# Antibody designs against a SWIM-type domain-containing protein

The target is a SWIM-type domain-containing protein from Physalacriaceae.

Target sequence: MPLSILQLADAIIDSVEPTGVTDDALHRLQAVFPDSLILAALDIIDRENVIKYETISGHVHYEVAGSTGTHTVNIGLSLGPASSFCSCPAYIYSVLLYKTHLMCKHVLAVRLAERIRVCNRRAMGQEELAVTLQHRYTNVS

Starting antibody Fv, numbered sequentially along each chain: VH: QVQLVQSGAEVKKPGSSVKVSCKASGYGFDFSAYSWVRQAPGQGLEWIGGIRLFSGRINYNAKFQGRVTITVDKSTTTAYMELSSLRSEDTAVYFCARGGIGRNAQVLSVWGQGTTVTVSS VL: DIQMTQSPSSLSASVGDRVTITCKASQSISSFLAWYQQKPGKAPKFLIYAASTRASGVPDRFSGSGSGTDFTLTISSLQPEDFATYFCQQYYSSSLTFGQGTKLEIK

The two are predicted to dock like this:
Amino acid sequence: MPLSILQLADAIIDSVEPTGVTDDALHRLQAVFPDSLILAALDIIDRENVIKYETISGHVHYEVAGSTGTHTVNIGLSLGPASSFCSCPAYIYSVLLYKTHLMCKHVLAVRLAERIRVCNRRAMGQEELAVTLQHRYTNVS
Amino acid sequence: QVQLVQSGAEVKKPGSSVKVSCKASGYGFDFSAYSWVRQAPGQGLEWIGGIRLFSGRINYNAKFQGRVTITVDKSTTTAYMELSSLRSEDTAVYFCARGGIGRNAQVLSVWGQGTTVTVSS
Amino acid sequence: DIQMTQSPSSLSASVGDRVTITCKASQSISSFLAWYQQKPGKAPKFLIYAASTRASGVPDRFSGSGSGTDFTLTISSLQPEDFATYFCQQYYSSSLTFGQGTKLEIK
């Protein structure tokens, strides 16, 4: 079975060592991503703007803080045409609609930050957790 | 492989300025971080400051505040460190070094050969 | 600034000896510590990061350990080429600091 370009991109990201992006890893990233996208993702990481939220149930989502607002990012989504999601306009238009990009800078930043283990981690607050659990249980009914 | 080649030795008078260059060969200049470290004769290593090209962030050691400027020229893949108001205590070997990404920007894995700066009246 | 204090400042040892150099931080730096080797007239050489992870190409006789405030560099069987000055460096804060160095002399 031939590998899709998205499968290749995922394999390249997953090859990044936890200690950081090496010259070899950077070279491989440039084979599938434009330089401007890689630099934008690295800038997000360097500014510590990747925030990982975890629930008691183990569900994870990310928020990527920016100058004009925060975007919600999910990775590792189940089967379907998209394994990740971002609430930003570039994801909706460039990735989903026009298909000119494999992923937006926010998704790439989250993926790379996980590989090199530099996400800012936050637990959901007690009140936020209660609202989340209440919503989850009422929907099960 | 990345190599860092620095400009030649300099002899300066007190009160003047010096600008040391660090030419990076190899891959990924724009995706790198660079630091400047000095070593006075018979002394240890002292961090001066650094630049993270992937984010544009520059950090200086407070000891050099107001006297040091770190710049880059991306077209020549060259980093610069300029130190002004030179004193005899600034006599040292000045090194540039390349770091990684994120916190590892401060892990100095590749070093230039050093530039001797002598400040004397 | 986080102060890094190395000990001893110098030591003499014979080929084949086990050598230990210590580095103490003025506050916890987690495991964000690097070690460098510097021979006379040369630039420092990167040895270890993350307190214990060897750089590529560094011989197995070099090992690092520690976390928090107390760190060690160990050379398990000293070789003639290990004559050098060794520096620790914290990278916990954005303001890097080095230890004052430990000069290792071969008898």

All structures and outcomes here are computed predictions, not measurements.

## 1. VH Y27N

Does VH Y27N bind more tightly or more loosely than the starting design, our first reference?

Neither; it is predicted to bind about as well, and the reference stays. In CDR-H1, Tyr27 rests against target Leu26, His27 and Gln30, hydrogen-bonding to the last two. Asparagine only grazes target His27, so those contacts seem dispensable.

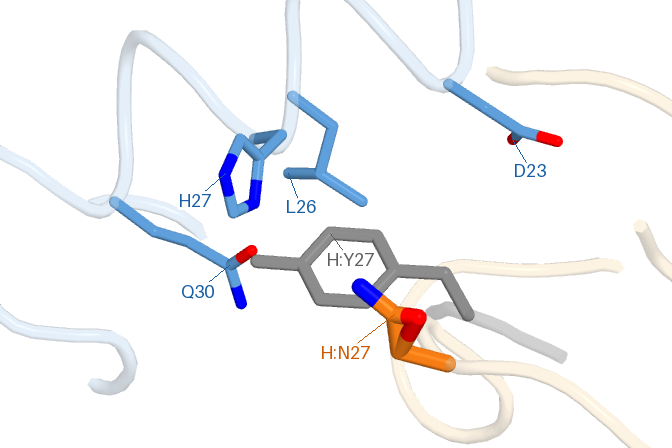
VH Y27N, old side chain gray and new one orange, with target Asp23, Leu26, His27 and Gln30 in blue. Only one of the repeated predictions is pictured each time, with dashes for its possible hydrogen bonds; the description keeps to bonds found in a majority of the models.

## 2. VH I101S

Does VH I101S compromise recognition of the target?

Yes, predicted recognition suffers. Ile101 in CDR-H3 nestles against target Val21 and Leu42. The serine design cannot be placed reliably, but a small polar side chain probably covers this hydrophobic patch poorly.

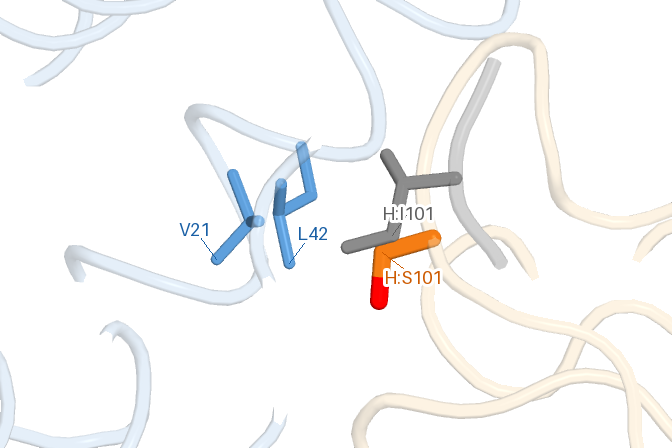
VH I101S with target Val21 and Leu42.

## 3. VH F54Y + VL F32Y

Is the effect of VH F54Y + VL F32Y on affinity positive, negative or null?

Negative, by prediction. VH Phe54 in CDR-H2 lies against target Leu42 and Asp46, while VL Phe32 in CDR-L1 has no consistent contact. The new pose is uncertain, and neither change can be blamed individually.

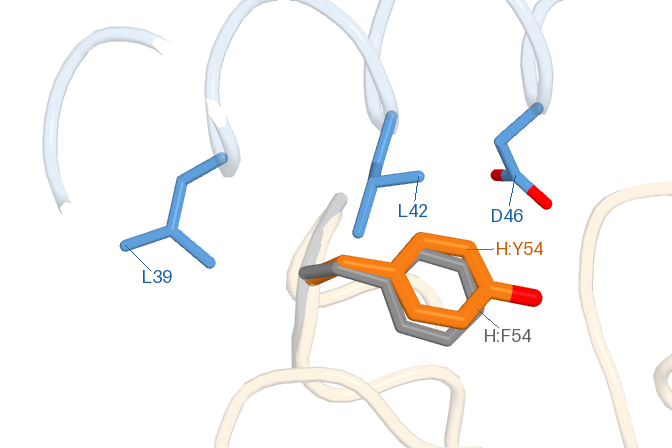
VH F54Y with target Leu39, Leu42 and Asp46.

## 4. VH R57D

Is the antibody a worse binder than the reference after VH R57D?

Yes, it is predicted to bind far worse. Arg57 in CDR-H2 forms a salt bridge with target Asp46 and hydrogen-bonds to its backbone. No dependable pose emerges with aspartate, which likely turns attraction into repulsion.

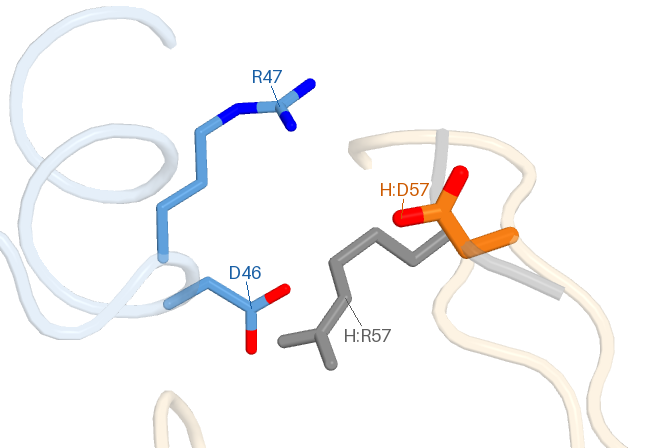
VH R57D with target Asp46 and Arg47.

## 5. VH S32Y + VH N104E

Is VH S32Y + VH N104E beneficial, detrimental or neutral?

Highly beneficial for predicted binding, and this design becomes the reference. In CDR-H1, Ser32 has no stable contact, whereas Tyr32 hydrogen-bonds to target Asp23 and presses against it and Leu26. In CDR-H3, Asn104 hydrogen-bonds to the backbone of target Thr19, whereas Glu104 merely brushes Thr19 and Gly20.

Elsewhere, VH Asp30 gains contact with target Leu39, and VH Arg57 with target Arg47. VH Tyr27 loses its packing against target Leu26 and its hydrogen bond to Gln30. The new tyrosine's ring and hydroxyl plausibly suit this partly hydrophobic, partly acidic spot, but the credit belongs to the pair.

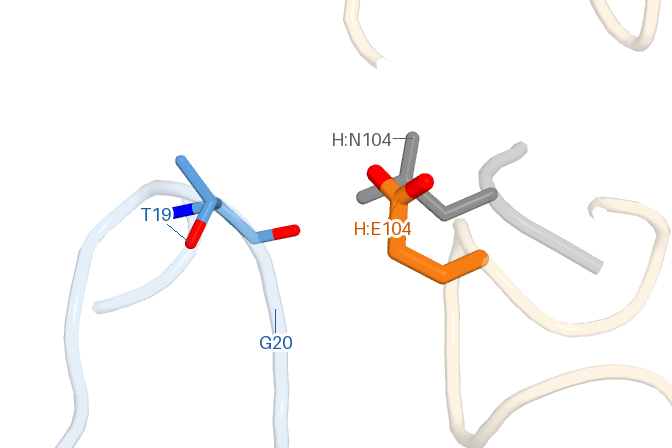
VH N104E with target Thr19 and Gly20.

## 6. VH R57E + VH E104I

Does VH R57E + VH E104I tighten or loosen binding?

It greatly loosens modelled binding and leaves the pose unresolved. Glu104 hardly touches the target, while Arg57 pairs with target Asp46. As with aspartate, an acid at VH 57 probably repels that residue despite the nearby target Arg47, though Ile104 may also contribute.

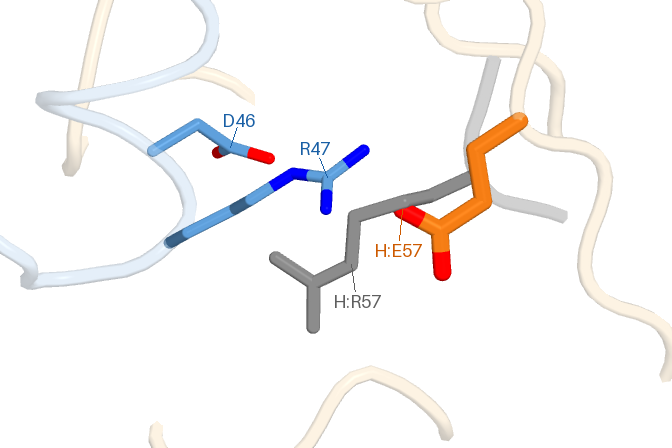
VH R57E with target Asp46 and Arg47.

## 7. VH Q106G

Does VH Q106G compromise recognition?

No, predicted recognition improves, and the change joins the reference. Neither residue at this CDR-H3 position makes lasting contact with the target, although VH Tyr27 now packs against target Gln30 and regains its hydrogen bond there. Glycine may act indirectly, letting the loop settle differently.

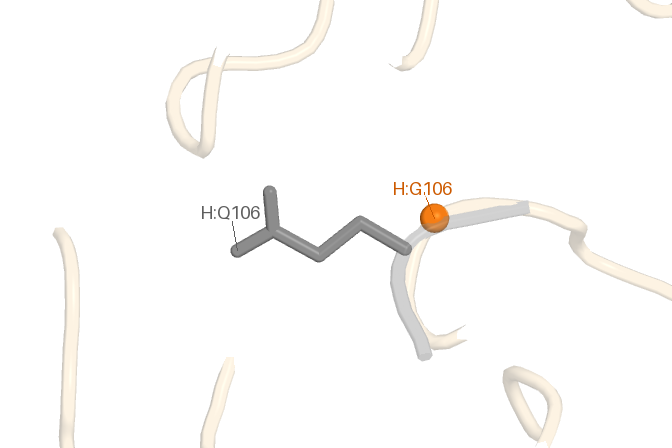
VH Q106G, with no target residue near enough to draw.

## 8. VH F31I

Is the effect of VH F31I on affinity positive, negative or null?

Strongly negative, as computed. Phe31 in CDR-H1 sits among target Leu26, Asp35, Ile38, Leu39 and Leu42. Isoleucine yields no trustworthy pose. Although hydrophobic, its shorter, branched side chain probably cannot fill the space as the ring does.

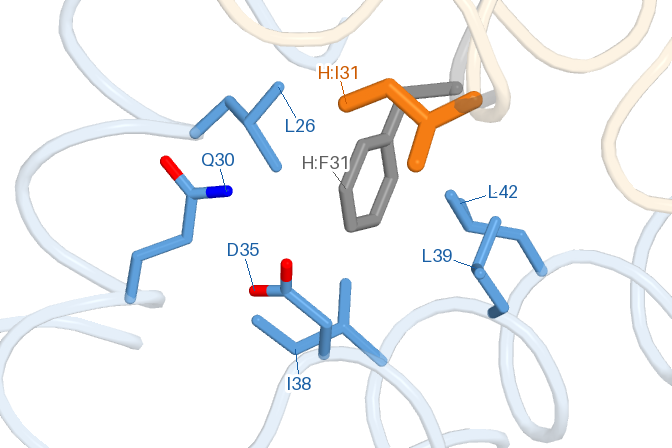
VH F31I, laid onto the earlier design's pose, with target Leu26, Asp35, Ile38, Leu39 and Leu42.

## 9. VH G102V

Does VH G102V make a worse binder than the reference?

No, it is predicted to bind better and becomes the new reference. Gly102 in CDR-H3 has no regular contact, but valine reaches target Leu42, Ile45 and Asp46. It likely extends the hydrophobic contact made by neighbouring VH Ile101.

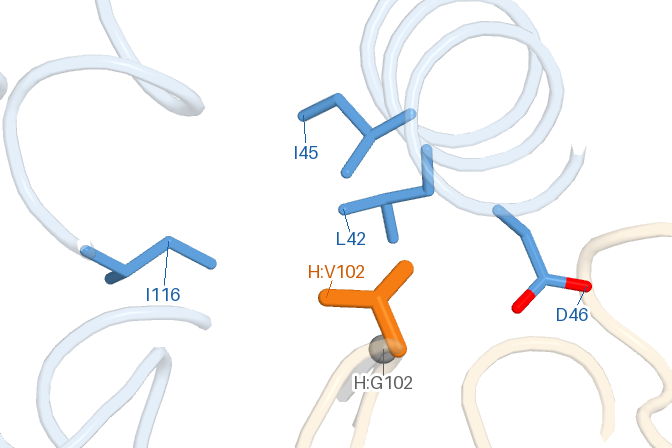
VH G102V with target Leu42, Ile45, Asp46 and Ile116.

## 10. VH F31H

Which describes VH F31H: beneficial, detrimental or neutral?

Detrimental to predicted binding. Histidine keeps phenylalanine's contacts with target Leu26, Asp35 and Leu39 but loses Ile38 and Leu42. A smaller, more polar ring seems a poorer match for this mostly hydrophobic site.

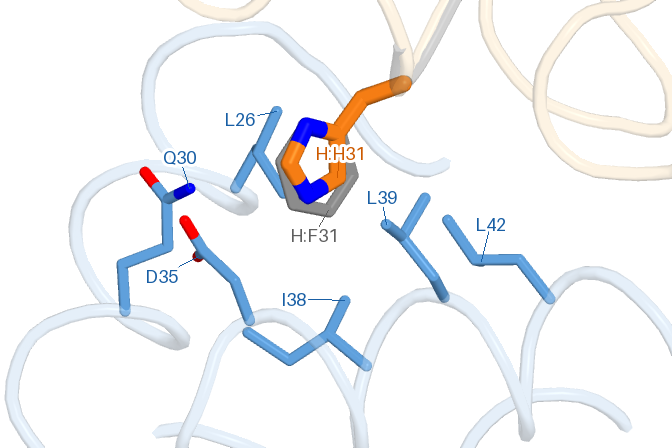
VH F31H with target Leu26, Asp35, Ile38, Leu39 and Leu42.

## 11. VH F31V

Does VH F31V bind more tightly or more loosely than the reference?

Far more loosely, by prediction. Valine retains target Leu26 and Leu42 but misses Asp35, Ile38 and Leu39. VH Arg52 also stops packing against target Asp46, and VH Arg57 against target Arg47. Together with isoleucine and histidine, this suggests that the site needs a large nonpolar ring.

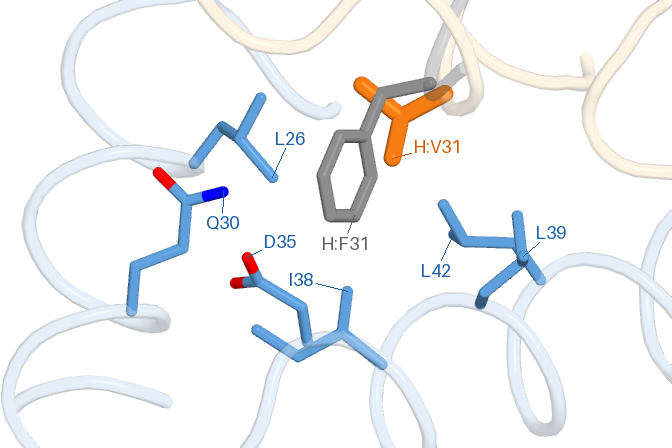
VH F31V with target Leu26, Asp35, Ile38, Leu39 and Leu42.

## 12. VH S55M + VH I101W

Does VH S55M + VH I101W compromise recognition?

Yes, predicted recognition is severely compromised. Ser55 in CDR-H2 fits against target Asp43 and Asp46, with a hydrogen bond to Asp46 and a backbone hydrogen bond to Arg47. VH Ile101 touches target Val21, Leu26 and Leu42. The new arrangement is unclear, but either larger side chain could crowd a close fit.

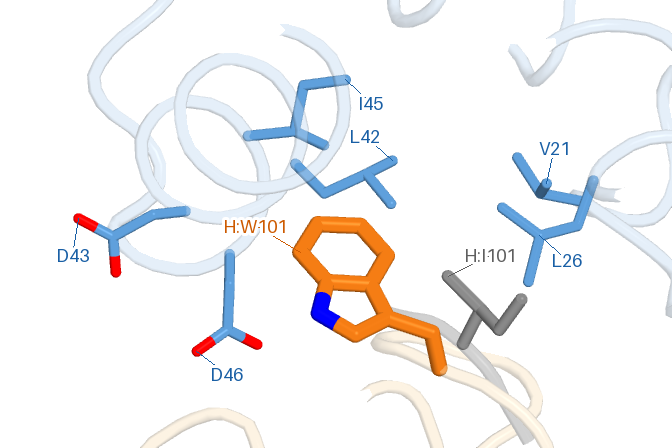
VH I101W with target Val21, Leu26, Leu42, Asp43, Ile45 and Asp46.

## 13. VH S55Y + VH V102K

Is the effect of VH S55Y + VH V102K on affinity positive, negative or null?

The expected effect is strongly negative, and the complex cannot be modelled with confidence. Tyrosine may be too bulky for serine's place beside target Asp43 and Asp46, while lysine brings a charge where valine meets target Leu42 and Ile45. Either or both could be responsible.

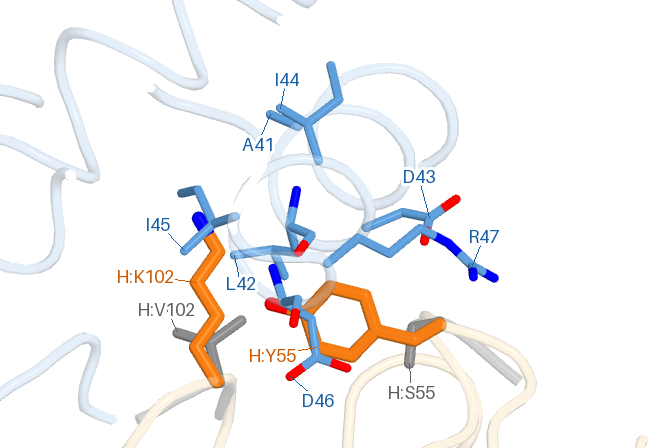
VH S55Y + VH V102K, laid onto the earlier design's pose, with target Ala41 through Arg47.

## 14. VL Y49F

Is the antibody a worse binder after VL Y49F?

No, predicted binding is about the same, and the reference stays. Tyr49, in the VL framework, hydrogen-bonds to the backbone of target Thr19. Phenylalanine lacks the hydroxyl and only skims that residue, and VH Arg52 loses its packing against target Asp46. Neither loss appears costly.

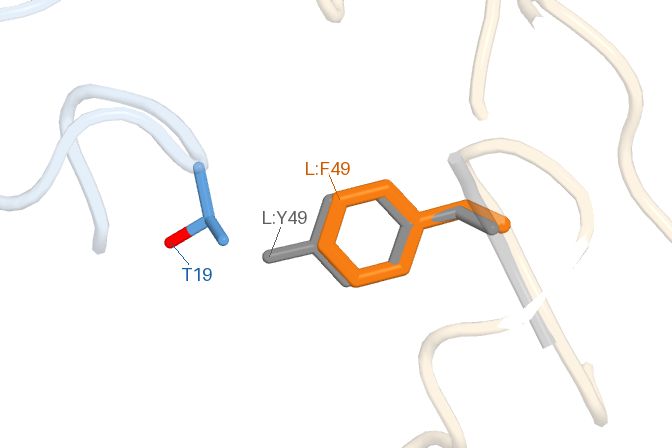
VL Y49F with target Thr19.

## 15. VL Y49D

Would you call VL Y49D beneficial, detrimental or neutral?

Neutral in the prediction, so tyrosine stays. Aspartate gives up the bond to target Thr19 and makes no persistent contact, suggesting that the ring matters as little as the hydroxyl.

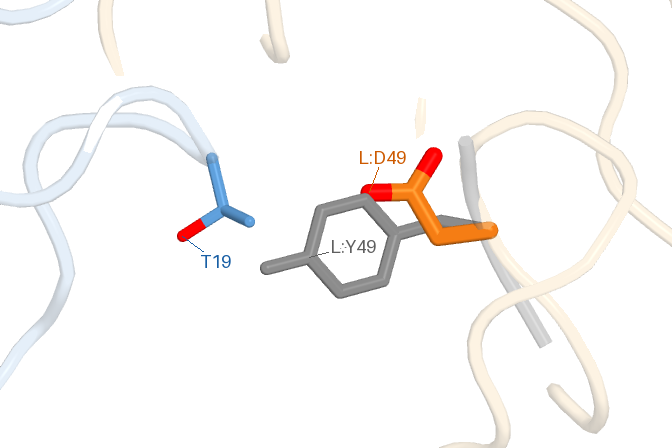
VL Y49D with target Thr19.

## 16. VH F54Y

Does VH F54Y alone tighten or loosen binding?

Neither; modelled binding is about the same, and phenylalanine stays. Both rings lie against target Leu42 and Asp46, though VH Phe31 loses touch with target Leu42. This hints that VL F32Y contributes to the loss in design 3, but the reference there is different.

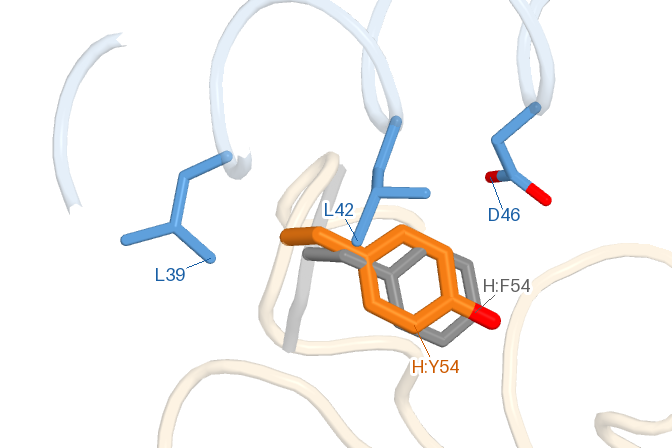
VH F54Y with target Leu39, Leu42 and Asp46.

## 17. VH E104T

Does VH E104T compromise recognition?

No, predicted recognition is essentially unaffected, and the reference stands. Glutamate lightly touches target Thr19, Gly20 and Val21, and threonine just the first two, while VL Tyr49 gains a hydrogen bond to target Thr19. A negative charge at VH 104 seems unnecessary.

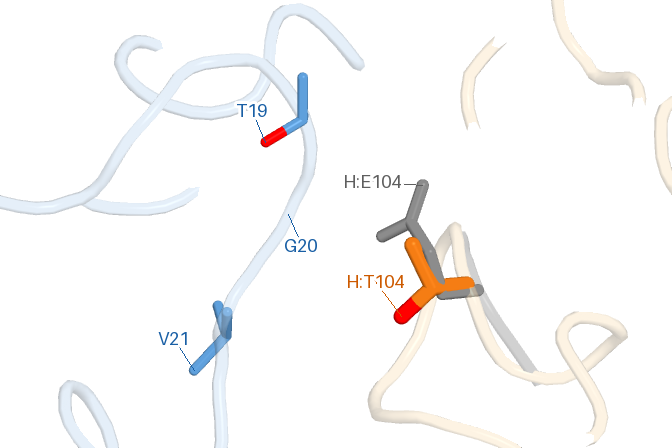
VH E104T with target Thr19, Gly20 and Val21.

## What this target wants

The best design carries VH S32Y + VH G102V + VH N104E + VH Q106G. It is predicted to bind far better than the start, with a confidently modelled interface.

Its sequence: VH: QVQLVQSGAEVKKPGSSVKVSCKASGYGFDFYAYSWVRQAPGQGLEWIGGIRLFSGRINYNAKFQGRVTITVDKSTTTAYMELSSLRSEDTAVYFCARGGIVREAGVLSVWGQGTTVTVSS VL: DIQMTQSPSSLSASVGDRVTITCKASQSISSFLAWYQQKPGKAPKFLIYAASTRASGVPDRFSGSGSGTDFTLTISSLQPEDFATYFCQQYYSSSLTFGQGTKLEIK

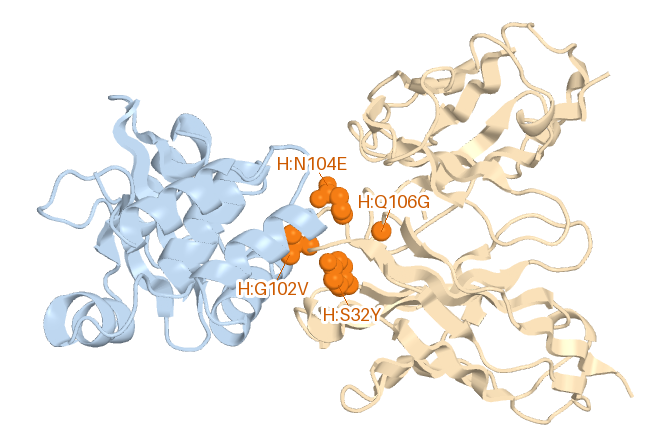
The final complex, target pale blue and antibody pale orange, with side chains that differ from the start as orange spheres.

The predictions favor an interface carried by VH, with nonpolar side chains covering the target's hydrophobic surface around Leu26 and Leu42. That means phenylalanine at VH 31, isoleucine at 101 and valine at 102, while either phenylalanine or tyrosine serves at 54. Away from the contacts, glycine is preferred to glutamine at VH 106.

They also favor positive charges and hydrogen-bond donors facing the target's acids. VH Arg57 and Ser55 meet target Asp46, and VH Tyr32 meets target Asp23, though the evidence for Ser55 and Tyr32 comes from paired changes. Other contacts are modelled but untested: VH Arg52 and Arg98 form salt bridges with target Asp46 and Asp23 respectively, and VH Arg103 hydrogen-bonds to the target backbone at Pro18, Thr19 and Ile116.

VH 27, VH 104 and VL 49 tolerate the single changes tried. The predictions argue against acids at VH 57, smaller or more polar residues at VH 31, and serine at VH 101. Less certainly, they disfavor extra bulk at VH 55 or 101 and lysine at VH 102.